# Side-chain swaps in a minibinder against lysozyme g

The target was lysozyme g from Eupercaria.

Target sequence: VAARAAITLSITFTLLPACYGNIMKVETTGASEQTAQQDNLNYSETDLEKMKDYKSIIKNVARQKGIDPALIAAIISRSCRAGKTLKPGGRGRYDENSYGLMQVKKKIEDHLLEGTNILIYFILRIKNAFPDWSKEQQLKGGIAAYNAGDGNIHSYEEVDAKTTCGDYSNDVIARAQWYKRNGGF

Starting minibinder sequence: EKSLQEKMAEAMKKAKNLEEAEKAMKKIYKEYEKEHPDDDHHSQRFQYLMMMIAMLMMFDENNQ

Predicted starting complex, target first:
């Protein structure tokens, strides 16, 4: 029994995702026209090639933290949209840096670990503030709160009212559902 | 006034390499923290981390 405590700890680590609800059951009306210019299929699909190179890192972080890997991919996808219109010209402009591929991937993993801790912090803040919401509603609220601050979340019906473009959690959930169905996350 | 995200995006566009982009974005975030000492900054910290990840992914694409 005591020798099984170490195995139990490992199993408990892998069971954490159940505490944050089922991403496929979270309400969304799809990608917002305000930020995507196209439906969520276009943006999620466009970012898929980038996500494939980092799938194992994303899944590893997800497993460690008990967060659906599709949600992590979706948050990155939303953030990449903000950066794509500012992508530098000519690919060679950045290829002279001293960073190796393994160093770049390690930095991404470290940032994801810290970022996912912050997401969980906001999910738990919303859970405490709105204990009568379902786990799925609390998950969506946590996603909105990480964007707008939990002090700006007053009701589920207006959960995105203060978020970027008024659609942050709705858009991220739509992207996450796409990645779960189509991206192998 | 420009948002934290806008300042970082501008710095990333102007940078000549990954090291310069990373240093510039870190400096912008550190200045934000100094200007807002009473905030816990969790939302802005997450925003910063996601922008750093996006930047790193773009540099990795360019190094293929």

All structures and binding outcomes described here were computed, and none was measured.

## 1. L49H

The swap L49H, in binder helix 3, ranked better than the starting design. Leucine had rested against target H111 and E114, and histidine kept both contacts while adding a hydrogen bond to H111. Nearby, binder M52 also reached target H111, although some packing was lost elsewhere. A side chain able to hydrogen bond probably suited these polar neighbours better than a hydrocarbon did. This variant became the parent sequence.

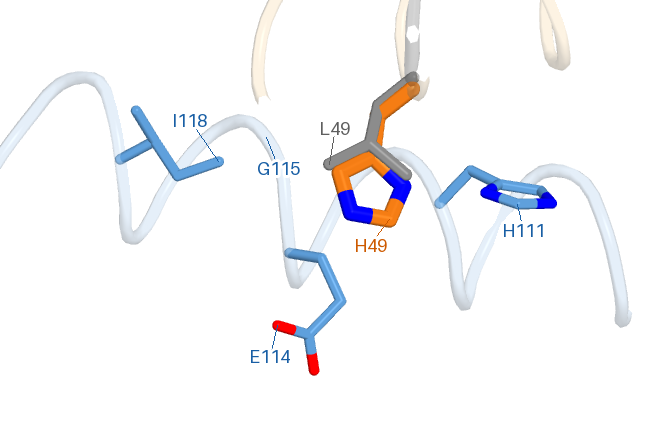
Close-up of L49H, with the old side chain in gray, the new one in orange and target H111, E114, G115 and I118 in blue. These views use one predicted model apiece and draw its polar contacts as dashes; some don't hold up in repeat predictions, and the text doesn't count them.

## 2. L56K

Further along helix 3, L56K ranked far worse than the parent sequence. Leucine had packed against target V104, K107 and I108; lysine retained these neighbours and added H111. The likely cost was chemical, since a positive charge now lay beside two hydrophobic side chains and another lysine.

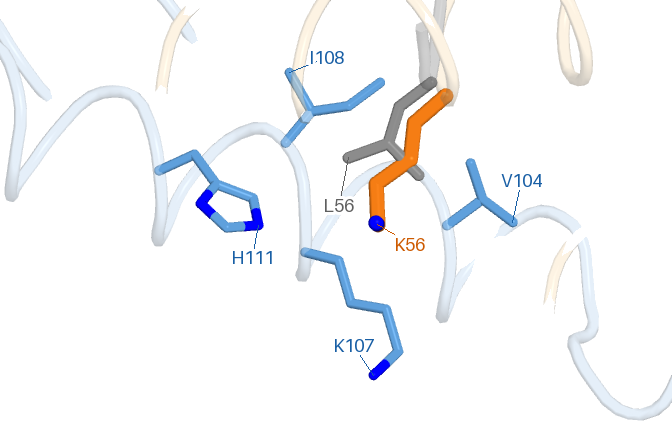
L56K is shown with target V104, K107, I108 and H111.

## 3. H49A

Shortening binder residue 49 with H49A gave a worse ranking. Alanine only grazed target H111 and G115, giving up the hydrogen bond to H111 and the packing against E114. New contacts from binder K13 and M58 to a target loop apparently did not compensate.

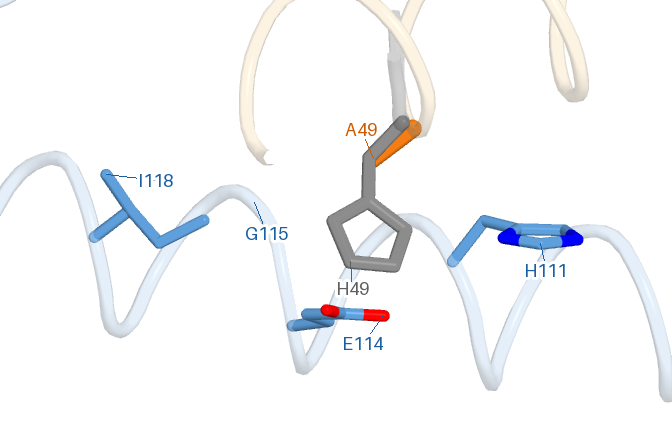
H49A is shown beside target H111, E114, G115 and I118.

## 4. H49F

The H49F variant ranked far worse than the parent sequence. Phenylalanine still lay against target H111 and E114 and also reached I118, but it could not form the hydrogen bond. Together with the leucine and alanine results, this suggested that histidine's polarity mattered, and that a bulky nonpolar ring was particularly ill suited here. Binder H49 was retained.

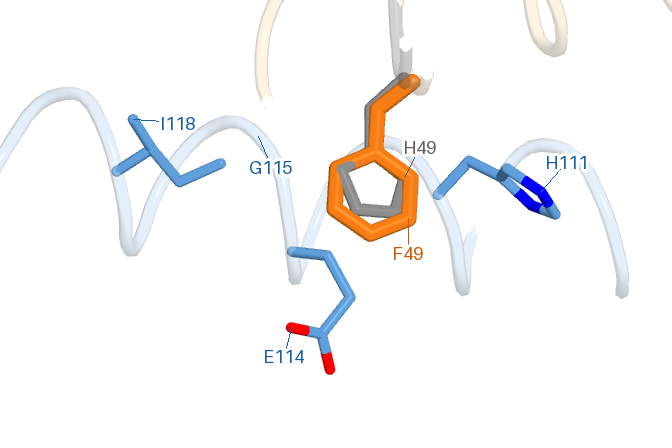
Target H111, E114, G115 and I118 are drawn around H49F.

## 5. F46W

F46W, in helix 3, left the ranking about the same. Phenylalanine had contacted target I75, G115, I118 and Y146. Tryptophan exchanged the first two for S79 and Y168 and formed a hydrogen bond to Y146, while binder S43 lost its bond to the backbone of that tyrosine. The gains and losses may have cancelled, and the swap was not kept.

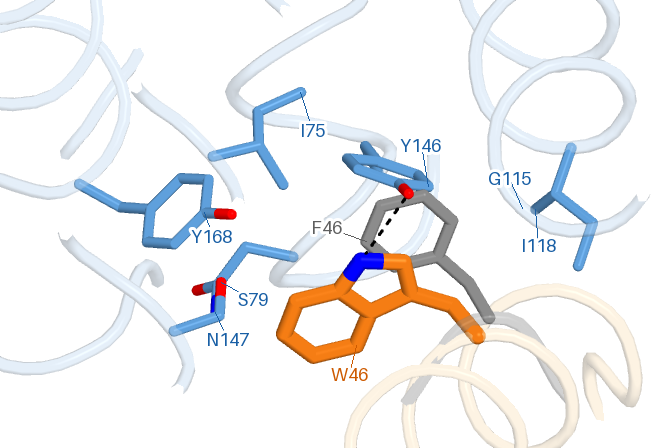
F46W is shown with target I75, S79, G115, I118, Y146 and Y168.

## 6. E19A

In helix 2, E19A ranked level with the parent sequence. Glutamate had made only glancing contact with target S98 and Y99, whereas alanine settled against Y99. The acidic group appeared to contribute little, but removing it brought no advantage, so it stayed.

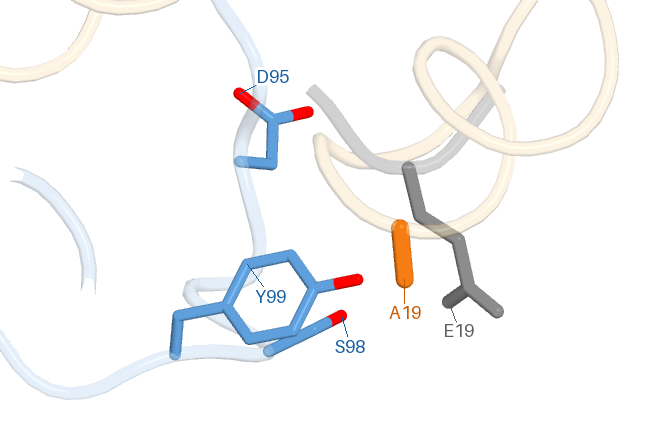
E19A is shown near target D95, S98 and Y99.

## 7. D60Q

The swap D60Q, in the loop after helix 3, made no appreciable difference to the ranking and was set aside. Aspartate had hydrogen bonded to target Y54 and touched V104. Glutamine packed against both without that bond, suggesting that neither the bond nor the negative charge was essential.

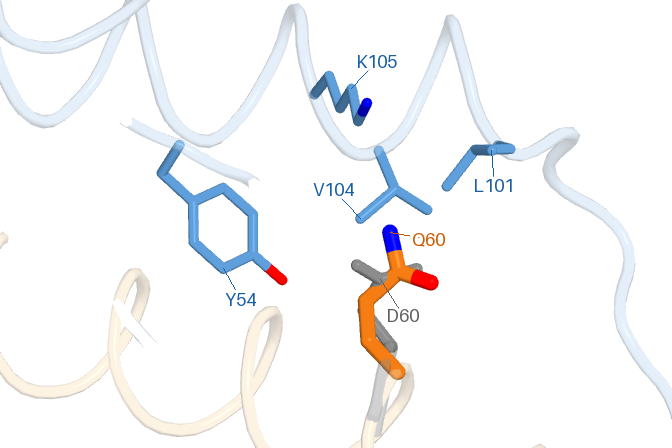
D60Q is shown with target Y54, L101, V104 and K105.

## 8. L56N

With L56N, the design ranked worse than the parent sequence. Asparagine kept leucine's contacts with target V104 and I108 but lost K107, and binder E22 no longer packed against target Y99. Even without a charge, a polar side chain seemed a poor substitute on this largely hydrophobic patch.

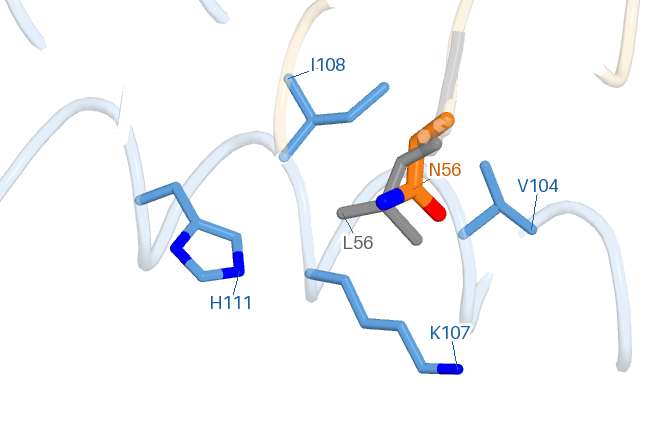
Target V104, K107, I108 and H111 are drawn around L56N.

## 9. L56R

L56R ranked far worse. Arginine lost the contact with target V104 and, while touching K107 and I108, brought its positive charge close to that of K107. Binder E22 also lost its salt bridge to target K107 and its hydrogen bond and packing with Y99. The swaps at position 56 were consistent with a penalty for polarity and a larger one for positive charge, and leucine remained.

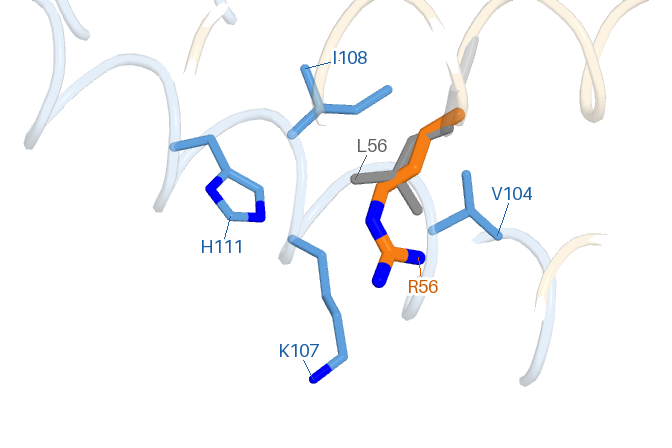
L56R is shown beside target V104, K107, I108 and H111.

## 10. L18Y

The helix 2 variant L18Y ranked about the same as the parent sequence. Leucine had leaned on target Y99, whereas tyrosine met V104 and K107 as the binder shifted position. Binder E22 lost its hydrogen bond and packing with target Y99. One set of contacts appeared to replace another of similar value, and the swap was not adopted.

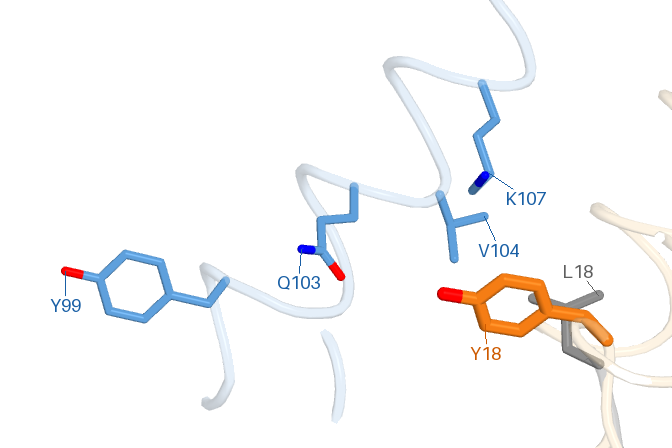
L18Y is shown with target Y99, Q103, V104 and K107.

## 11. M50F

M50F, in helix 3, ranked better than the parent sequence. Methionine had touched target S79; with the binder repositioned, phenylalanine nestled against I75, I76, L112 and G115. The rigid ring probably filled this hydrophobic site more completely. Binder Q5, F46 and H49 also gained contacts with target A82, L119 and G115, respectively, while binder F59 parted from target Y94. The swap was carried forward, making L49H/M50F the parent sequence.

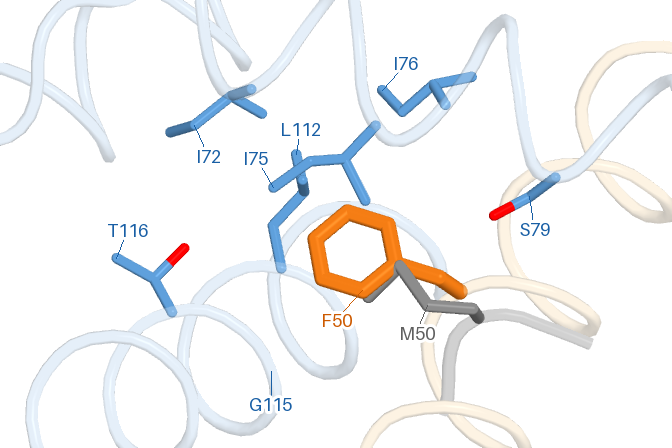
M50F is shown among target I72, I75, I76, S79, L112, G115 and T116.

## 12. F46Y

Against the new parent sequence, F46Y ranked worse. Tyrosine kept target I118 and Y146 but lost I75, G115 and L119. The binder moved, and its S43 no longer hydrogen bonded to the backbone of target Y146. Since tryptophan had been tolerated, albeit before M50F, size alone was an unlikely cause; the hydroxyl may have fitted poorly among the nonpolar residues.

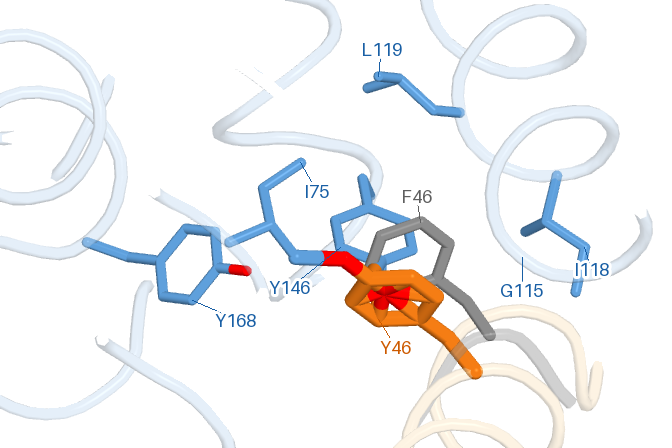
F46Y is shown with target I75, G115, I118, L119, Y146 and Y168.

## 13. M57I

The ranking was essentially unchanged by M57I, late in helix 3. Both side chains contacted target M51, Y54 and I76, with isoleucine trading I108 for K50 as the binder's placement changed. The site seemed to accept either hydrophobic shape, and methionine was kept.

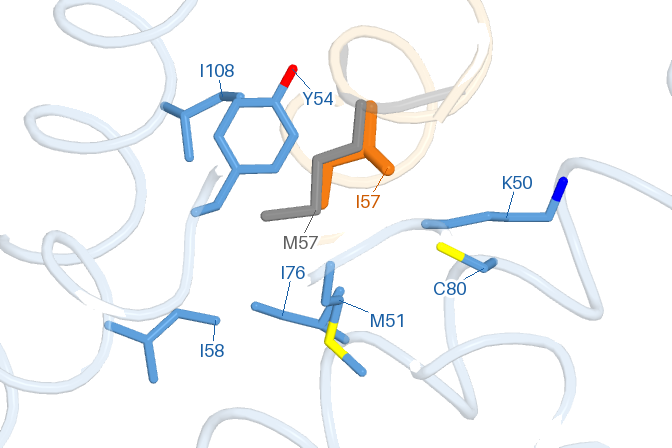
Target K50, M51, Y54, I76 and I108 are drawn around M57I.

## 14. H42L

Early in helix 3, H42L ranked on a par with the parent sequence. Leucine preserved histidine's packing against target Y121 and F122 and added I118. Covering these aromatic residues apparently did not require histidine, but the extra contact brought no evident gain, and the swap was dropped.

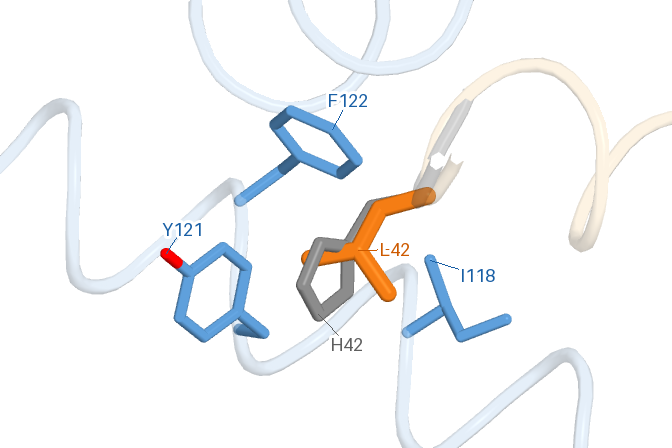
H42L is shown beside target I118, Y121 and F122.

## 15. I53V

I53V, also in helix 3, ranked neither better nor worse. Although one carbon smaller, valine reached the same target residues as isoleucine, namely I76, H111 and L112, which probably explained the tolerance. The parent sequence was unchanged.

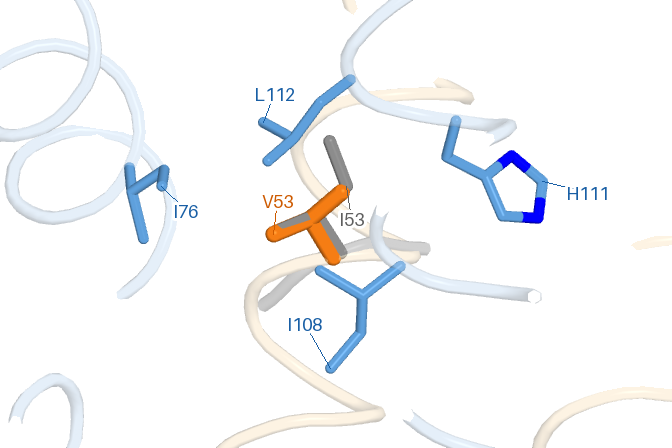
I53V is shown with target I76, I108, H111 and L112.

## 16. D60V

The loop swap D60V ranked much like the parent sequence and was not retained. Aspartate, which in this background touched target G89, gave way to a valine lying against Y94 and V104. As with glutamine, the altered contacts suggested a position with little preference among the side chains tried.

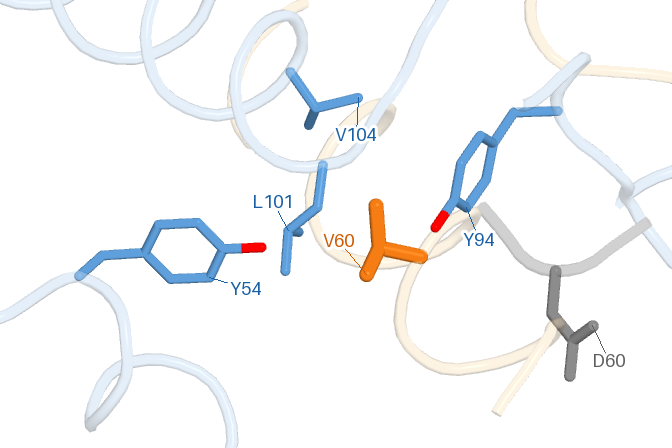
D60V is shown with target Y54, Y94, L101 and V104, with the old binder superimposed on the new pose.

## Final design and predicted preferences

The best design was L49H/M50F, which ranked far better than the starting design and had a confidently predicted interface.

Final sequence: EKSLQEKMAEAMKKAKNLEEAEKAMKKIYKEYEKEHPDDDHHSQRFQYHFMMIAMLMMFDENNQ

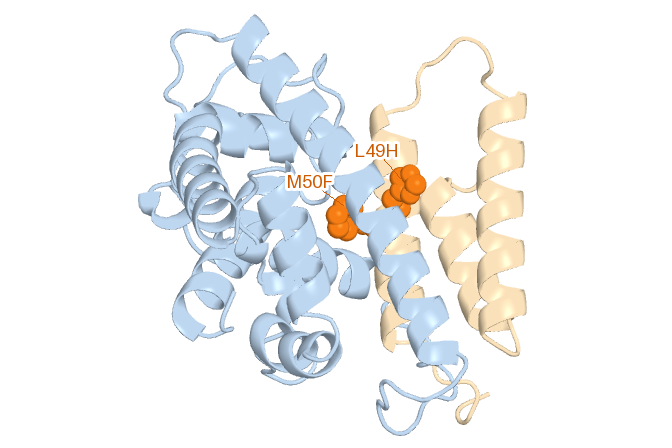
The whole final complex is shown with the target in pale blue, the binder in pale orange and the side chains that differ from the start as orange spheres.

The predictions favored an interface carried by binder helix 3, with a mostly hydrophobic face and a well-placed polar residue. Histidine was preferred at position 49, where it hydrogen bonded to target H111, and phenylalanine at position 50, against target I75, I76 and L112. Position 46 suited phenylalanine, with tryptophan comparable in the earlier background, and position 56 suited leucine beside target V104 and I108. Binder positions 53 and 57 extended the hydrophobic face and tolerated conservative swaps, while the swaps tried at 18, 19, 42 and 60 mattered little.

For predicted binding, the choices to avoid were alanine or phenylalanine at binder position 49, tyrosine at 46, and polar side chains at 56, above all positively charged ones next to target K107.